The target is RaiA, a bacterial ribosome-associated translation inhibitor. Its site spans the face of a sheet, neighbouring loops and an adjacent helix, and the binder is a helical miniprotein of 66 residues.

Target sequence: MNINFEYDGVSASARLEEMATKKLDKLVDKYDFIVRADVFFKKEKSSDPEEGKVCNIRLSVPGPRLFAEASNDTFEESIAESTDELERQLKKKKEKMKSH

Starting binder: SPEQEEENRIMTRQLLDMIADLAGAEQRQRYAALVAAAGATTAEEQSEGLHRLAREVFRERRRQQQ

Modelled complex:
């Protein structure tokens, strides 16, 4: 699957890219209508030390794109939360596709 | 920017759909937050509000699944 990575306020990380790619590839195995993914990593200023490490993921699919976003004290947790939410949306889309 | 304005419109539509799936008072609270974000002065300020709201909506959906 074609995955694009962007960073804002944080240096590029092969480890984060590998983690996100692994999770997204598992989604493509289940939901083969995924065309591409765009992953954004951002560090935001926050008074809450348990937030600020943002992961936003957009999935290109037939029809309107899907997205999820999470902010945690680690990018790893934000990746996991975002991919979990995307799978929820993918399940719903797949069921809608079957009823057409 | 025109690009940011278009992204804001897309995100607003997506959030409307997601908020519709929330239960009870959380749904009303999130609709109110969406309206407040739409009142932002600039597209960049609107984007910041929409992204904060999205994180809250996703967190709420996760909590309701438990």
């Amino acid at each position: 699957m074609n995955i694009n990575f962007e960073y804002d306020g944080v240096s590029a990380s092969a480890r984060l890219e590998e983690m996100a790619t692994k999770k997204l590839d598992k989604l493509v195995d289940k939901y083969d209508f995924i065309v591409r993914a765009d992953v954004f990593f951002k560090k935001e200023k926050s008074s809450d030390p348990e937030e600020g490490k943002v992961c936003n993921i957009r999935l290109s699919v037939p029809g309107p794109r899907l997205f999820a976003e999470a902010s945690n004290d680690t990018f790893e947790e934000s990746i996991a939360e975002s991919t979990d939410e995307l799978e929820r949306q993918l399940k719903k889309k797949k069921e809608k596709m079957k009823s057409h | 920017s025109p690009e940011q304005e278009e992204e804001n419109r897309i995100m607003t539509r997506q959030l409307l759909d997601m908020i519709a799936d929330l239960a009870g008072a959380e749904q009303r609270q999130r609709y109110a937050a969406l309206v407040a974000a739409a009142g932002a002065t600039t597209a960049e300020e609107q984007s910041e509000g929409l992204h904060r709201l999205a994180r809250e909506v996703f967190r709420e959906r996760r909590r309701q699944q438990q």

Every structure and binding outcome here comes from computation, not measurement. Each design is compared with the best so far, called the incumbent.

Suppose Phe58Met is present. Does the binder become a poorer one?

Result: No, it is predicted to be better, and becomes the incumbent. In the binder's third helix, Phe58 rests against target Phe67, Ala68, Glu69 and Glu85. Methionine lies along target Glu81 and Glu85 instead, its flexibility perhaps suiting that helix. Elsewhere, binder Asp17 gains salt bridges to target Arg88 and Lys92, while binder Gln14 loses its contacts with target Arg65 and Phe67.

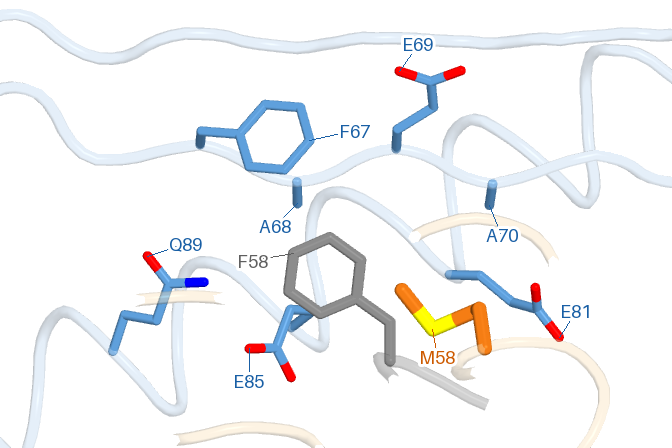
Phe58Met near target Phe67, Glu81 and Glu85, with the old side chain gray, the new one orange and target residues blue. In every panel, a dashed line is a polar contact in that particular model; the description keeps to bonds found in a majority of the models.

How would you characterise the impact of Arg55Ala on the bound state?

Result: The modelled bound state is greatly destabilised. Binder Arg55, also in the third helix, forms salt bridges with target Glu44 and Glu69 and lies against target Val54 and Ser71. Alanine has neither the charge nor the reach, which probably explains why no reliable placement emerges.

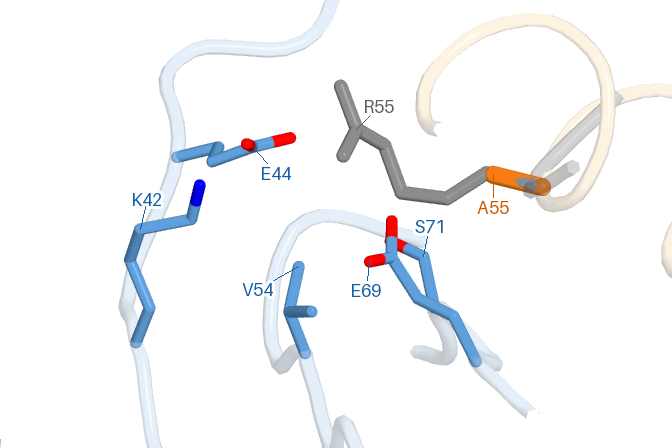
Arg55Ala beside target Glu44, Val54, Glu69 and Ser71.

Does Asp21Glu represent an improvement in binding?

Result: No, a large predicted regression. Asp21, in the binder's first helix, pairs with target Arg88. Glutamate keeps the charge, yet the complex becomes uncertain. The extra length may misplace the acid, though the contacts do not establish this.

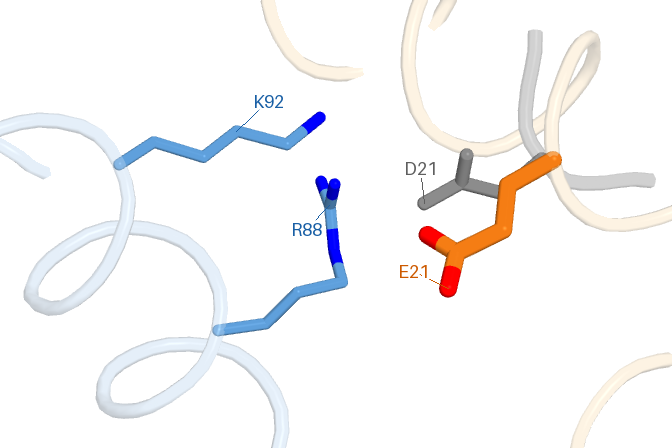
Asp21Glu laid onto the incumbent's pose, near target Arg88 and Lys92.

Compare His51Lys with the incumbent: which binds more tightly?

Result: The incumbent, by a wide predicted margin. His51, in the binder's third helix, touches and hydrogen-bonds to target Glu69. Lysine might seem a natural partner for that acid, but yields no dependable docking. Its charge may be unwelcome near target Arg58.

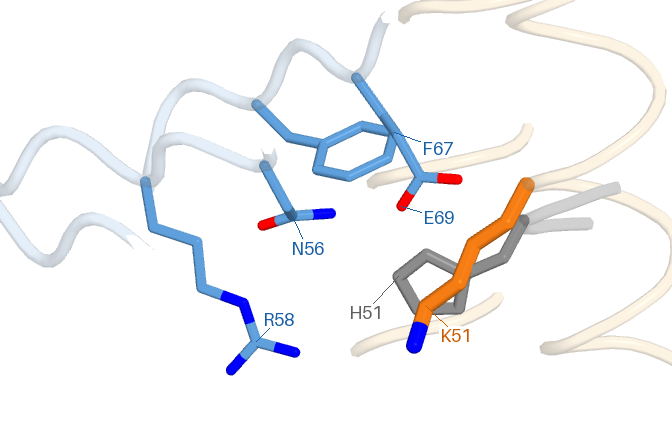
His51Lys among target Asn56, Arg58, Phe67 and Glu69.

Does Ala54Gly raise, lower or preserve binding?

Result: It lowers predicted binding. Ala54, in the binder's third helix, sets its methyl against target Phe67, whereas glycine only grazes target Glu69. Binder Gln14 gains hydrogen bonds to the target backbone, but these apparently cannot offset the lost nonpolar contact and glycine's tendency to loosen helices.

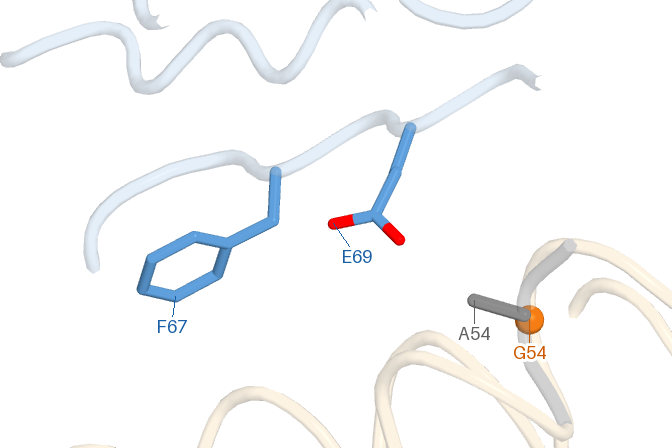
Ala54Gly beside target Phe67 and Glu69.

Does Arg55Trp favour binding or disfavour it?

Result: It strongly disfavours binding in the prediction, leaving no trustworthy arrangement. Tryptophan supplies the bulk that alanine lacks, but cannot form salt bridges with target Glu44 and Glu69. Size alone seems insufficient here.

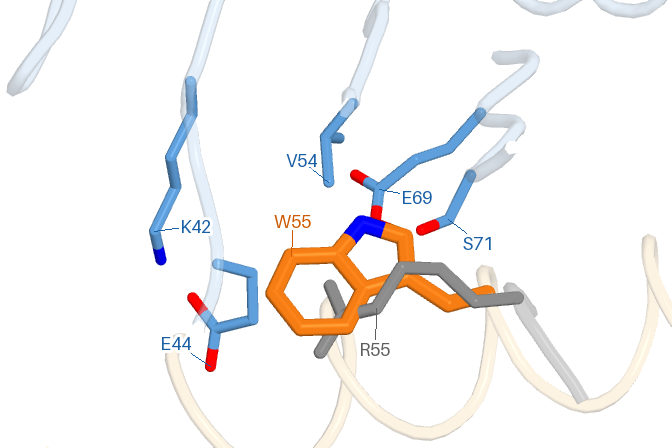
Arg55Trp beside target Lys42, Glu44 and Glu69.

Suppose His51Asn is present. Is this a poorer binder?

Result: Yes, a far poorer one is predicted, with no settled position on the target. Asparagine can form hydrogen bonds, but may be too short to reproduce histidine's contact with target Glu69.

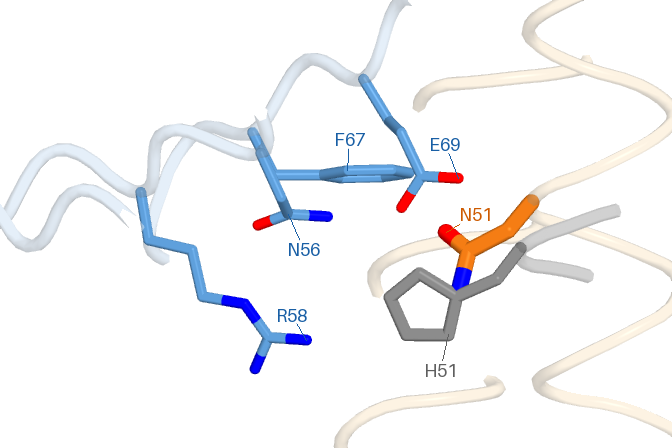
His51Asn near target Asn56, Phe67 and Glu69.

What impact does Glu56Ala have on the bound state?

Result: The computed bound state is stabilised, and this design becomes the incumbent. Neither side chain at this third-helix position makes lasting contact with the target, so contacts do not explain the gain. Alanine may steady the helix, or removing a negative charge may help near the target's acids.

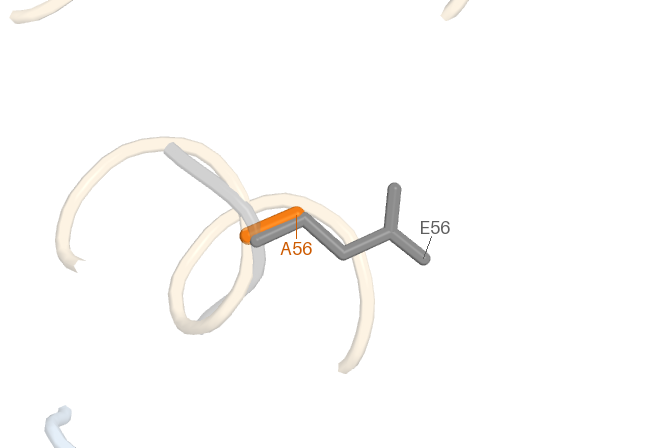
Glu56Ala, with no target residue close enough to be drawn.

Is Ile10Glu an improvement in binding?

Result: Yes, a predicted improvement, and it is carried forward. Ile10, in the binder's first helix, only brushes target Arg65. Glutamate lies against that loop residue, forms a salt bridge with it and hydrogen-bonds to its backbone, plausibly making better use of a charged neighbour. Binder Gln14 also gains contact with target Gln89.

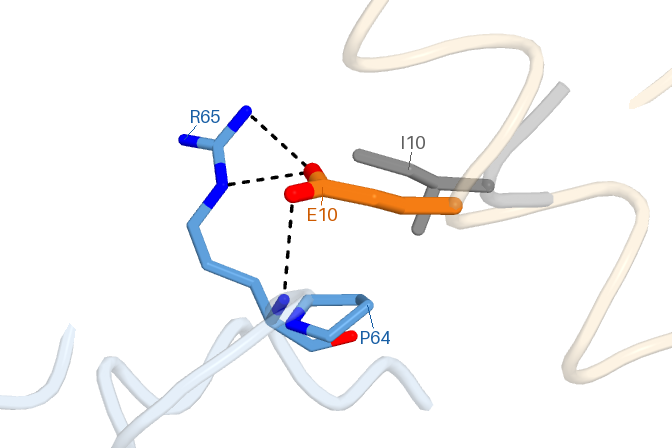
Ile10Glu beside target Pro64 and Arg65.

Which binds more tightly, Gln14Tyr or the incumbent?

Result: The incumbent is expected to bind far more tightly. Gln14, in the binder's first helix, touches target Leu66 and hydrogen-bonds to target Gln89. Tyrosine instead reaches target Phe67, Ala68 and Glu85 and bonds to the backbone of target Glu69. Meanwhile, binder Ala54 loses target Phe67, binder Met18 loses target Glu85, and binder Glu10 loses its backbone hydrogen bond. The ring seems to win contacts at its neighbours' expense.

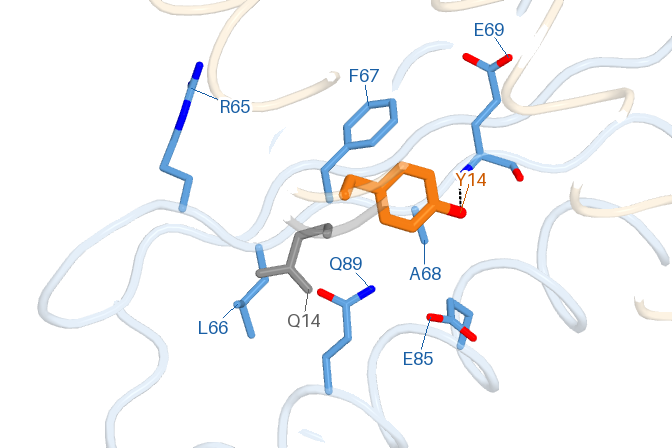
Gln14Tyr among target Phe67, Ala68, Glu69, Glu85 and Gln89.

Is binding raised, lowered or preserved by Gln14Asn/His51Gln?

Result: Predicted binding is raised, and both replacements enter the incumbent. Binder Asn14 gives up target Leu66 and Gln89 and only skims target Pro64. Binder Gln51 still touches target Glu69, adds target Phe67 and hydrogen-bonds to target Lys42 instead. The binder shifts, so that its Glu10 leaves target Arg65 while its Glu7 and Met11 gain contacts there. Glutamine's neutral, longer reach may suit position 51, but neither replacement can be credited alone.

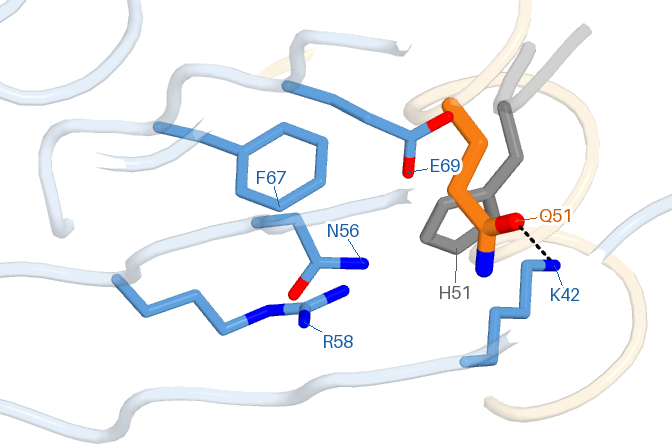
His51Gln among target Lys42, Phe67 and Glu69.

Is binding favoured or disfavoured by Arg55Tyr?

Result: It is heavily disfavoured in the model, with no convincing complex. Binder Arg55 now forms salt bridges with target Glu44, Glu51 and Glu69. Tyrosine offers a hydroxyl but no positive charge, again suggesting that this acidic cluster needs one.

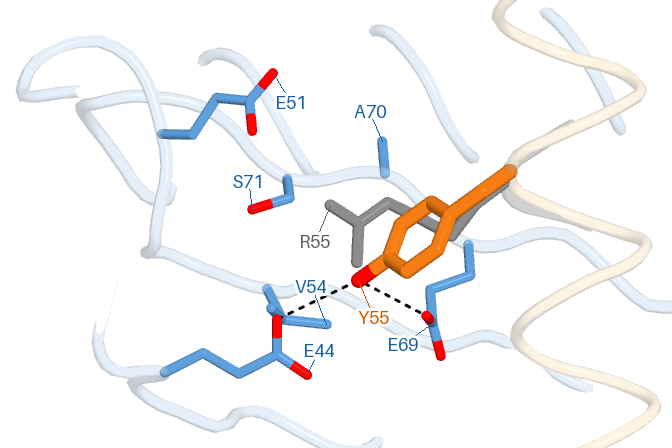
Arg55Tyr facing target Glu44, Glu51 and Glu69.

Suppose Arg61Asp is present. Does the binder become poorer?

Result: Yes, much poorer by prediction, and its placement is uncertain. Arg61, in the binder's third helix, pairs with target Glu85 and lies against target Arg88 despite their like charges. Aspartate might attract that arginine, but it is short, loses the existing salt bridge and probably repels target Glu85.

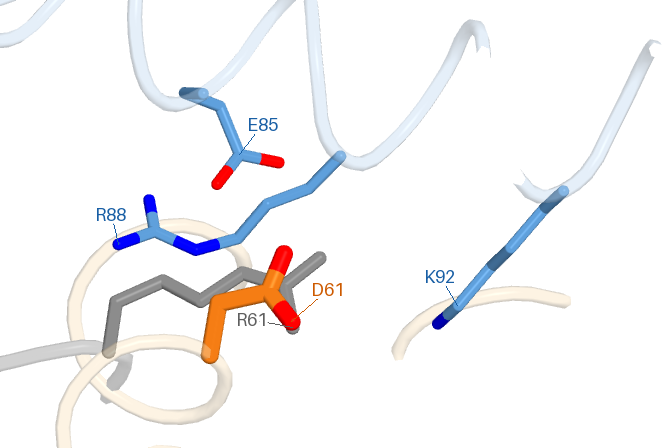
Arg61Asp near target Glu85, Arg88 and Lys92.

How would you describe the effect of Ser47Tyr/Ala54Arg on the bound state?

Result: The predicted bound state is severely destabilised, with no credible docking. In the binder's third helix, Ser47 hydrogen-bonds to target Arg58, and Ala54 sits against target Phe67, Ala68 and Glu69. Both replacements are much larger and could crowd the sheet, but their effects cannot be separated.

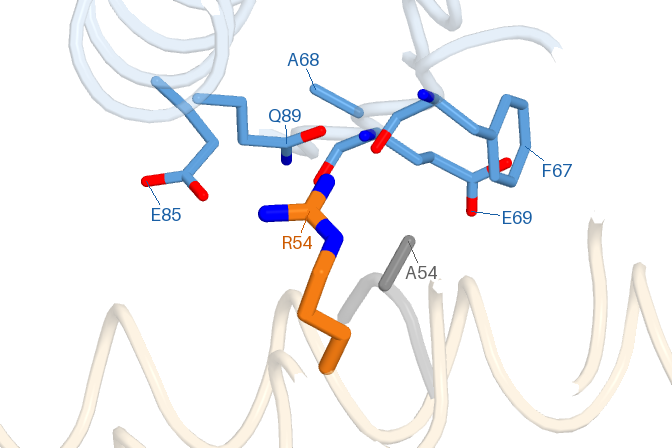
Ala54Arg laid onto the incumbent's pose, near target Phe67, Ala68 and Glu69.

Does Leu15Val improve binding?

Result: No, the prediction is a large regression. Both side chains, in the binder's first helix, make only glancing contact with target Phe67, which explains little. Binder Glu7 and Met11 lose contacts with target Arg65, while binder Glu10 regains it. Valine, shorter and less suited to helices, may disturb how this helix sits.

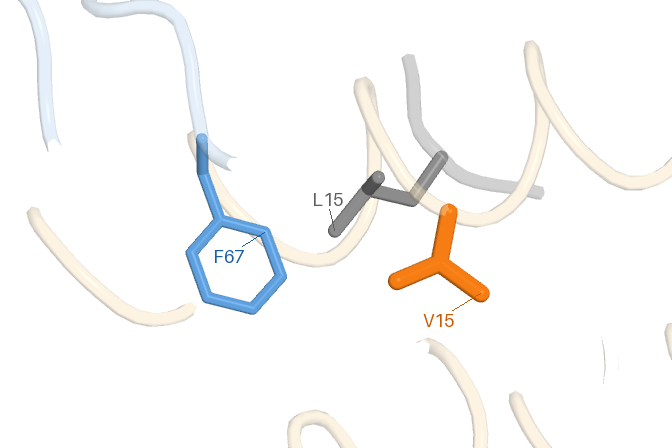
Leu15Val near target Phe67.

Compare Glu10Met with the incumbent: which is the tighter binder?

Result: Neither; their predicted binding looks equivalent, and the incumbent stays. Since the binder's shift, its Glu10 rests against target Pro64 without a salt bridge. Methionine does the same, so charge apparently matters little here now.

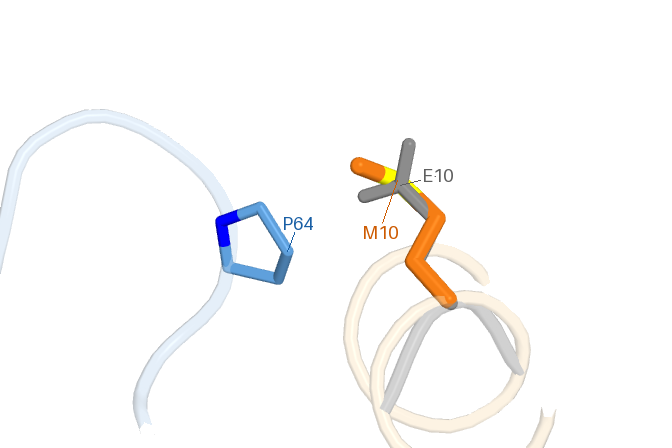
Glu10Met beside target Pro64.

The best design overall carries Ile10Glu/Gln14Asn/His51Gln/Glu56Ala/Phe58Met. It is predicted to bind far better than the starting binder, with a confidently modelled interface.

Final binder: SPEQEEENREMTRNLLDMIADLAGAEQRQRYAALVAAAGATTAEEQSEGLQRLARAVMRERRRQQQ

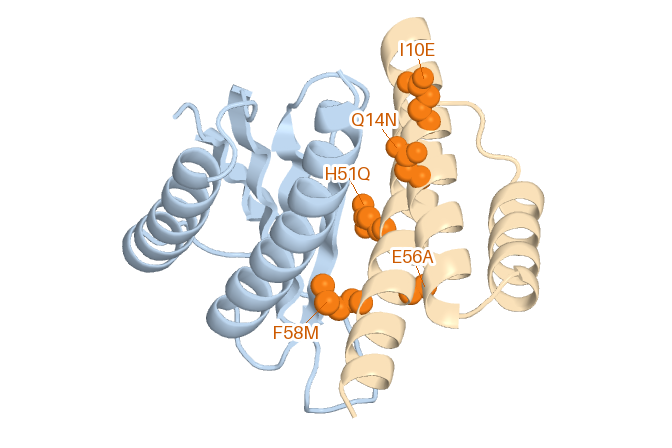
The final complex, with the target pale blue, the binder pale orange and side chains that differ from the start as orange spheres.

What does RaiA want from a binder? The predictions favour arginine at binder position 55 for target Glu44, Glu51 and Glu69, and at 61 for target Glu85. They favour aspartate over glutamate at 21, which finally pairs with target Lys92. Target Phe67 is covered by binder Met11, Leu50, Gln51 and Ala54, the last preferred to glycine. Flexible methionine suits binder position 58, and glutamine at 51 is favoured together with asparagine at 14. Binder Glu7 holds target Arg65, leaving position 10 able to take glutamate or methionine. Binder Leu15 and Ala56 are favoured despite little or no target contact.

The predictions discourage alanine or aromatic rings at binder position 55, aspartate at 61, lysine or asparagine at 51, tyrosine at 14, valine at 15, and enlarging 47 and 54 together.